Scientist: An arginine on a short helix of the target meets both CDR1 and CDR3 of this nanobody. The target is peptidoglycan-associated lipoprotein from an Acidobacteriota bacterium, possibly just one domain of it.

The target sequence is: MSLSELNAQAPLSNVFFDYDQAELLGPARATLQQNAEWLQRWSSTRIIVEGHCDERGTNEYNLGLGERRAQAVREYLTSLGIAAGRVTMVSKGEEEPVCTDETESCWTRNRRGNFIITAK

The starting nanobody is: QVQLQESGGGVVGPGGSLRLACAFSGRDVIIDNVAWFRQTPGEERDFVAAINYSGTRISYGDFVEGRFTITRDNAKNTVNLQMNFLKPEDTADYYCAARELRRDGPSKTYWGQGTQVTVSS

Structure prediction before any mutation:
Amino acid sequence: MSLSELNAQAPLSNVFFDYDQAELLGPARATLQQNAEWLQRWSSTRIIVEGHCDERGTNEYNLGLGERRAQAVREYLTSLGIAAGRVTMVSKGEEEPVCTDETESCWTRNRRGNFIITAK
Amino acid sequence: QVQLQESGGGVVGPGGSLRLACAFSGRDVIIDNVAWFRQTPGEERDFVAAINYSGTRISYGDFVEGRFTITRDNAKNTVNLQMNFLKPEDTADYYCAARELRRDGPSKTYWGQGTQVTVSS
């Protein structure tokens, strides 16, 4: 299975954040436990964690918020036993949305941590 | 629930072209990644192409060799696969798969019913 095929199947689920926060709440922590189990099973894999924001706020502010979100995800994965060297962090700020409506339904989906597998 | 419908399959001669479409719909549904796979009877499914929401991440299976182009129209909730220079070995059922981003649980992948592509002389 190629790296492109693995990422197309997307075995690692996104986690979501409340407005203007980088705190991992119960649902996000549960998702990260499942993601960590996958990473432990496929222990040679490496990933990027992307921090994303909804559009509200400046680009600069949201780059910082995305960075804090990615950091929170990496720290939690490390606490679950995933080696820190397997996880690279990046912030996308508000610049890679998954929807563009100005609604809470869309904003809540854009406030997320996303996962890219970079090595297998 | 996400509903997926593939279309555009058919019969063409070698060197011909086809354009497949994957239309997806559902109430309050956000689709991040869409991919095309193909399968011939008795074989494992082959990865063809994938595209993310913004079109900034696109990938192709090695056998594509520059012949196919995946595009996405978010206003119409469709993903298209333009297939050029078709070869007999491209004959297969082509399936669309879409990943729904869910706030209340892990992401879920939905599959269409498939559309047949037949390349014969």

Colleague: That is target Arg109, numbering each chain sequentially rather than by an antibody scheme. All the structures and binding effects here are computed, and would need experiments to confirm them. Each candidate is compared with its parent, the best design so far.

Scientist: What does mutating binder Arg102 to Leu do?

Colleague: This CDR3 arginine only grazes target Phe16. The candidate is a poorer predicted binder. Leucine grazes the same ring, while binder Leu101 trades its contact with target Arg112 for Phe16. That neighboring shift may be the cost.

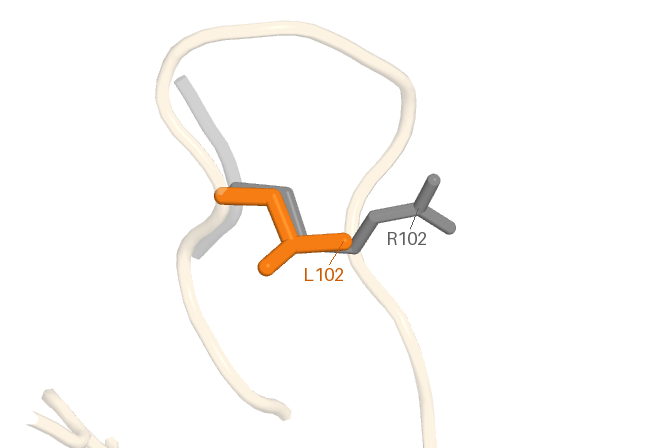
Binder Arg102 to Leu, with the old side chain gray and the new one orange; target residues, blue in close-ups, are too distant to appear here. The close-ups each come from a single predicted structure, whose polar contacts are dashed; the text counts only contacts that most of the models share.

Scientist: And Asp32 to Tyr, in CDR1?

Colleague: Asp32 forms a salt bridge with target Arg112. The mutation is strongly disfavored by the calculation, and the candidate cannot be placed reliably on the target. Plausibly, it both loses a charge pair and puts a bulky ring where a small acid fits.

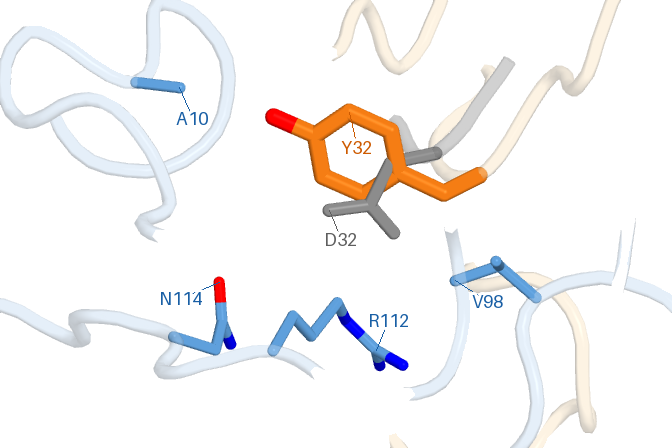
Binder Asp32 to Tyr, with target Ala10, Val98, Arg112 and Asn114.

Scientist: What about Asp28 to Arg, in the same loop?

Colleague: Asp28 hydrogen-bonds to target Ser105 and holds Arg109 through both a salt bridge and a hydrogen bond from its own backbone. Computed binding goes down. The new arginine merely brushes Arg109, binder Tyr53 loses target Pro97, and binder Arg57 comes near the like-charged target Lys92. Losing the acid opposite Arg109 is the likely cause.

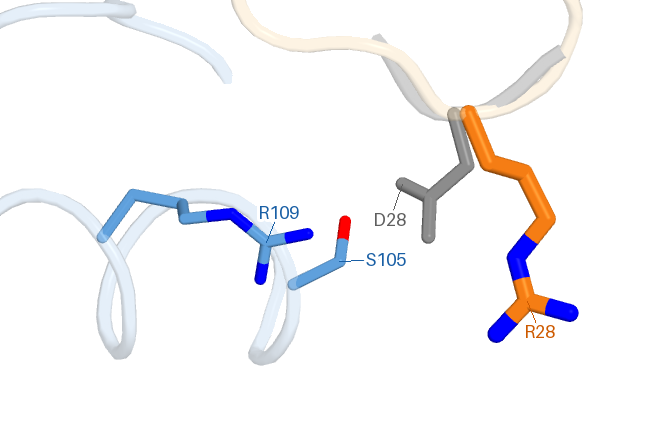
Binder Asp28 to Arg, with target Ser105 and Arg109.

Scientist: Suppose the mutation is Arg103 to Lys, in CDR3.

Colleague: Arg103 lies against target Phe16, Thr108 and Arg109, bringing two positive charges close. Computed binding is about level, so the parent stays. Lysine keeps only Thr108, but binder Thr56 meets target Glu96, and the backbone of binder Leu101 bonds to Arg109. The gains and losses may cancel.

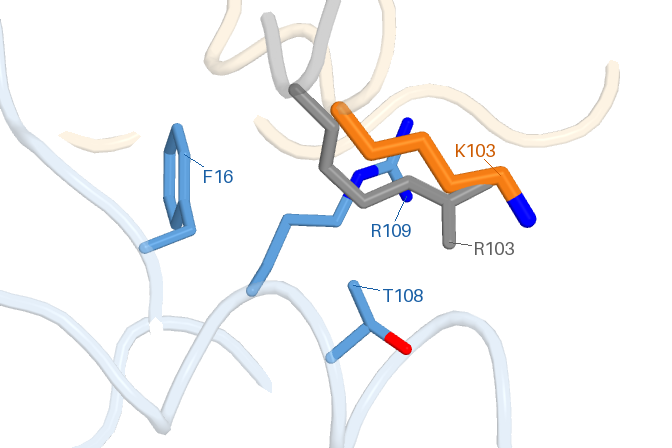
Binder Arg103 to Lys, with target Phe16, Thr108 and Arg109.

Scientist: How does binder Asp28 to Ser fare?

Colleague: It replaces the acid that bonds to target Ser105 and Arg109, and the candidate is expected to be a weaker binder. Serine hardly reaches Arg109, which suggests that being small and polar is not enough here.

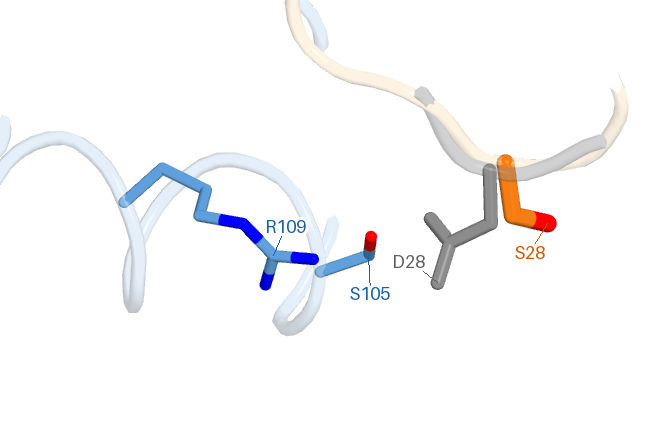
Binder Asp28 to Ser, with target Ser105 and Arg109.

Scientist: And binder Asp28 to Ile?

Colleague: The partner of target Ser105 and Arg109 now becomes a branched hydrocarbon. This is inferior by the score. Isoleucine finds no consistent contact, presumably because its side chain offers neither charge nor hydrogen bonds. Asp28 stays.

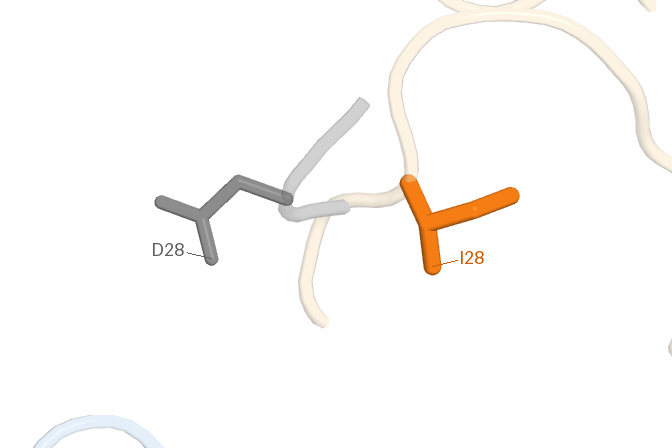
Binder Asp28 to Ile, with the old binder laid onto the new pose and no target residues drawn.

Scientist: What happens with Arg99 to Trp, in CDR3?

Colleague: Arg99 rests on target Ala10 and hydrogen-bonds to the backbone of target Leu12. Computed binding drops sharply, and no dependable arrangement of the complex emerges. A rigid indole probably cannot reach that backbone as a long, flexible arginine does.

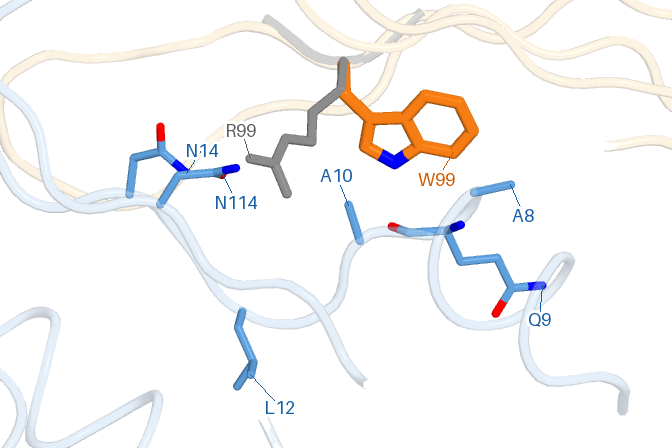
Binder Arg99 to Trp, laid onto the parent's pose, with target residues including Ala10, Leu12 and Asn14.

Scientist: Further along that loop, Ser107 to Gln?

Colleague: Ser107 uses its backbone to hydrogen-bond to target Ser13. The mutation is favored by the calculation, and this candidate becomes the parent. Glutamine lies against target Ser13 and Asn14 and bonds to the Asn14 backbone, while binder Arg103 gains a hydrogen bond to target Thr108. The longer polar side chain seems to engage more of the target loop.

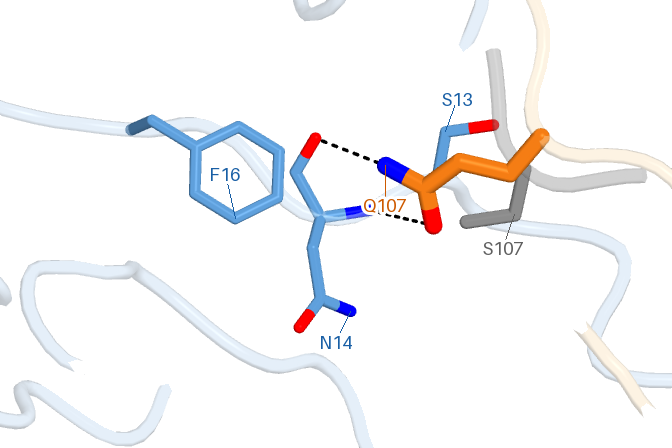
Binder Ser107 to Gln, with target Ser13, Asn14 and Phe16.

Scientist: With Gln107 in place, what does binder Ile30 to Val do?

Colleague: Ile30, in CDR1, nestles against target Val98, Cys99 and Arg109. Predicted binding is essentially unchanged, and isoleucine is retained. Valine touches the same residues, and the backbone of binder Leu101 adds a bond to Arg109. Isoleucine's extra carbon appears dispensable.

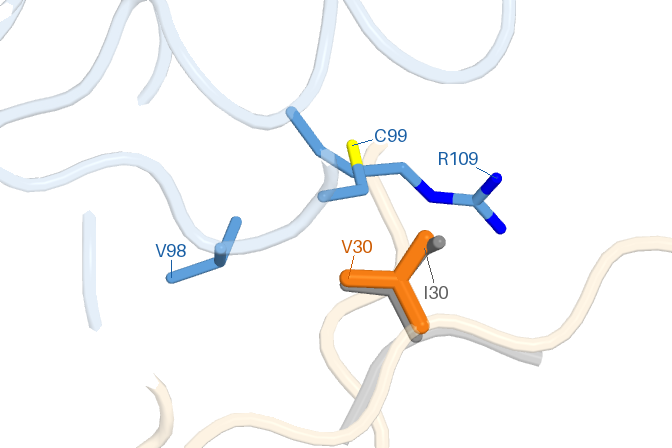
Binder Ile30 to Val, with target Val98, Cys99 and Arg109.

Scientist: What about Thr56 to Arg, in CDR2?

Colleague: In this parent, Thr56 hydrogen-bonds to target Glu96. The candidate is a better predicted binder and is carried forward. Arginine lies along Glu96 and forms a salt bridge with it, and binder Ser54 picks up a hydrogen bond to the same acid. The charge pair probably outweighs the packing that binder Arg103 loses on target Thr108.

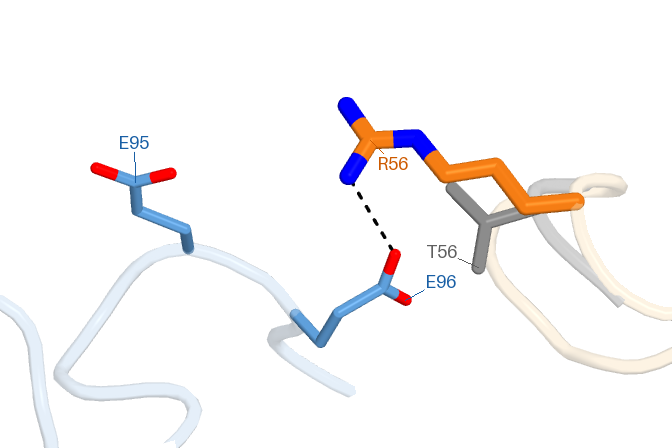
Binder Thr56 to Arg, with target Glu95 and Glu96.

Scientist: And Tyr53 to Lys, also in CDR2?

Colleague: Tyr53 covers target Pro97, Val98 and Cys99. The candidate is expected to be a much weaker binder. Its position on the target is too uncertain to read contacts from, but that stretch is largely nonpolar and likely suits a broad ring better than a flexible, charged chain.

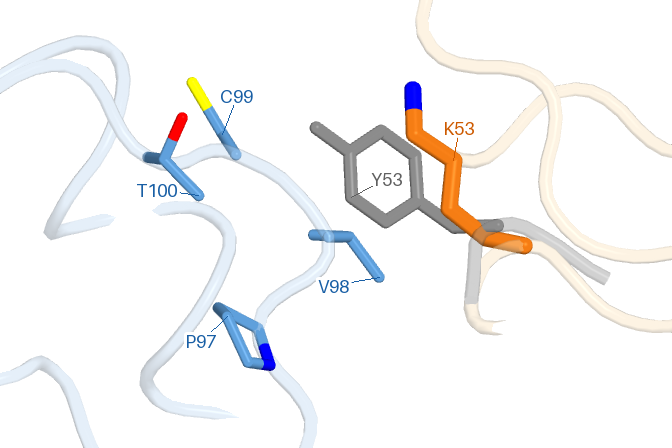
Binder Tyr53 to Lys, with target Pro97, Val98, Cys99 and Thr100.

Scientist: How does binder Asp28 to Tyr compare with this parent?

Colleague: Asp28 still bonds to target Ser105 and Arg109. Tyrosine is far inferior by the score. It only skims both, and binder Arg99 swaps a hydrogen bond with target Ser13 for one with the Gln9 backbone. As with arginine, serine and isoleucine, the missing negative charge is the likely problem, perhaps compounded by bulk.

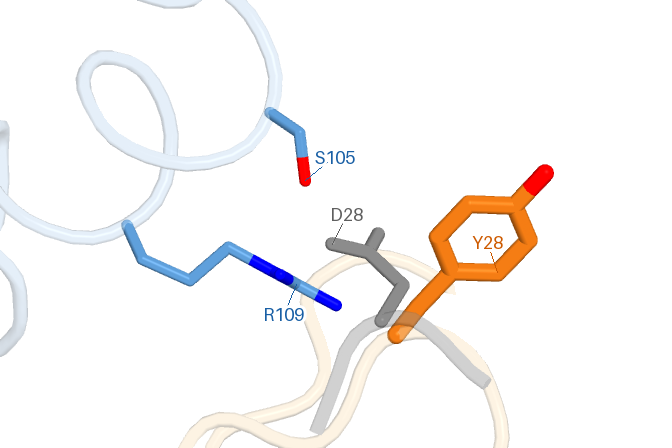
Binder Asp28 to Tyr, with target Ser105 and Arg109.

Scientist: What comes of binder Gln107 to Asp?

Colleague: Gln107 here touches target Ser13, Asn14 and Phe16 and bonds to the Asn14 backbone. Computed binding goes up, making this the new parent. Aspartate gives up Phe16 but keeps the rest, adding another hydrogen bond to Asn14 and one from its own backbone to Ser13.

Other binder residues adjust: Leu101 gains target Phe16, Arg103 moves from Phe16 to Thr108, Arg56 loses its packing on Glu96, and Arg99 loses its bond to Ser13. The richer hydrogen bonding at position 107 may explain the gain, since the acid makes no salt bridge.

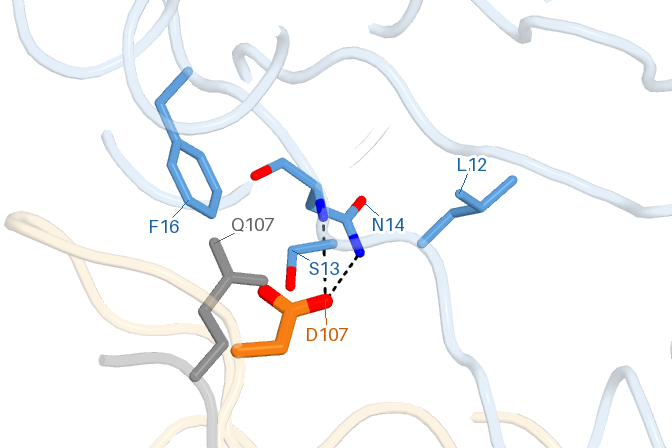
Binder Gln107 to Asp, with target Leu12, Ser13, Asn14 and Phe16.

Scientist: And Ser59 to Tyr, in CDR2?

Colleague: Ser59 makes only glancing contact with target Ser4. The calculation rates the two designs about equally, so serine stays. Tyrosine settles against target Ser4 and Asn7, while binder Ala50 and Arg56 gain packing on target Ala8 and Glu96, respectively. The contacts don't explain why no benefit follows.

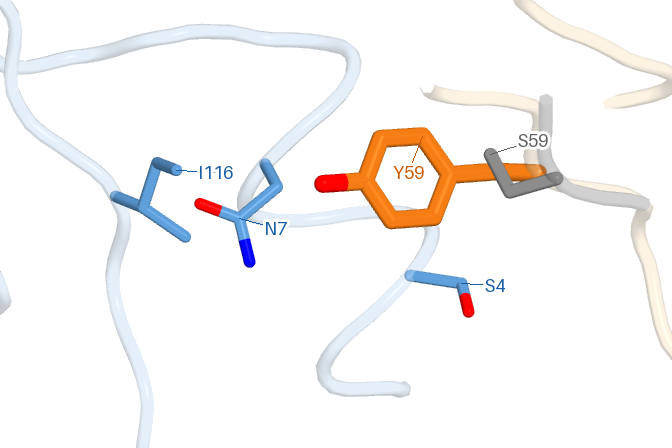
Binder Ser59 to Tyr, with target Ser4, Asn7 and Ile116.

Scientist: What does binder Arg103 to Tyr do?

Colleague: Arg103 now sits against target Thr108 and the like-charged Arg109. Computed binding holds roughly steady, and the parent is kept. Tyrosine contacts target Phe16 and Thr108 and hydrogen-bonds to Asp18, while the backbone of binder Leu101 bonds to Arg109. Together with the lysine result, this suggests a tolerant position where the nearby positive charge costs little overall.

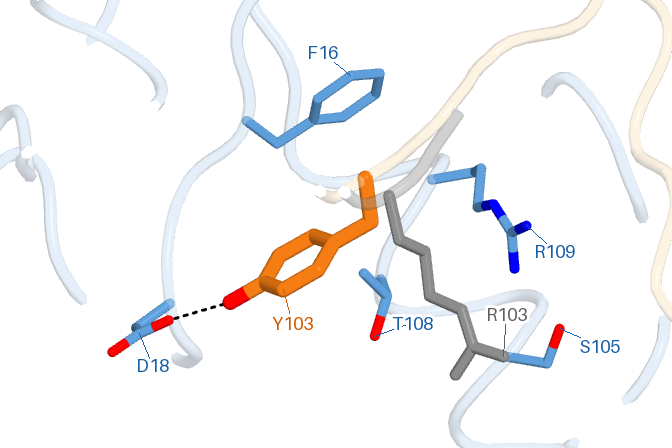
Binder Arg103 to Tyr, with target Phe16, Asp18, Ser105, Thr108 and Arg109.

Scientist: How about binder Ala50 to Glu?

Colleague: This CDR2 alanine just brushes target Ala8. The candidate is about even with the parent by the score and is not adopted. Glutamate makes fuller contact with Ala8, but binder Arg99 loses a hydrogen bond to the backbone of target Ala10, possibly an even trade.

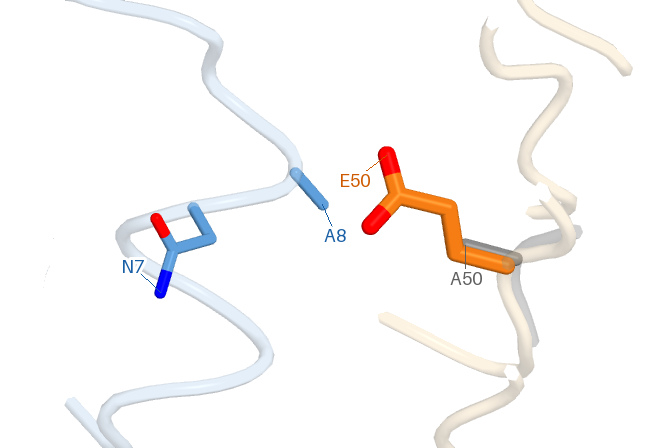
Binder Ala50 to Glu, with target Asn7 and Ala8.

Scientist: Which design comes out best overall?

Colleague: The one carrying Thr56 to Arg and Ser107 to Asp, the latter reached by way of glutamine. It is a far better predicted binder than the starting nanobody, and its interface is modelled with confidence.

Its sequence is: QVQLQESGGGVVGPGGSLRLACAFSGRDVIIDNVAWFRQTPGEERDFVAAINYSGRRISYGDFVEGRFTITRDNAKNTVNLQMNFLKPEDTADYYCAARELRRDGPDKTYWGQGTQVTVSS

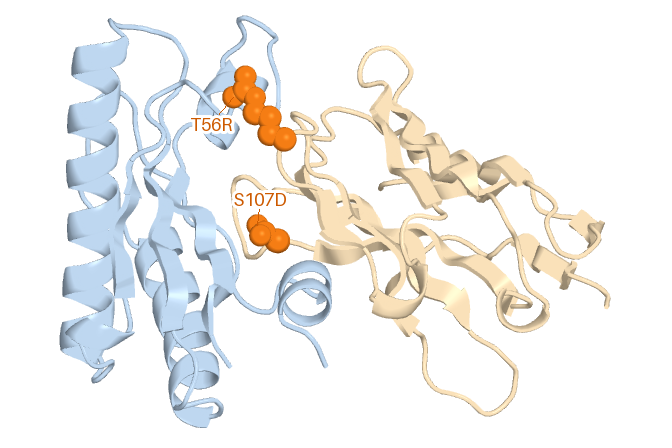
The whole final complex, with the target pale blue, the binder pale orange and the side chains that differ from the start as orange spheres.

Scientist: So what does this target want from a binder?

Colleague: The predictions favor matched charges around a nonpolar patch. Binder Asp28 and Asp32 supply acids for target Arg109 and Arg112, while binder Arg56 supplies a positive charge for target Glu96 and also bonds to the Glu95 backbone. The target patch from Pro97 to Cys99 suits an aromatic ring at binder position 53 and a branched hydrophobic residue, isoleucine or valine, at 30.

Along the target loop from Ala10 to Asn14, they favor hydrogen bonding, with arginine at binder position 99 and, at 107, aspartate over glutamine over serine. Binder Phe47 on the target's first helix, Arg57 paired with target Glu50, and Leu101 against target Asn14, Phe16, Val98 and Arg112 also form the interface, though no mutation tests them.

The calculation argues against removing either CDR1 acid, or placing lysine at binder position 53, tryptophan at 99 or leucine at 102. Positions 50, 59 and 103 tolerate the substitutions tried, but new contacts there bring no clear predicted gain.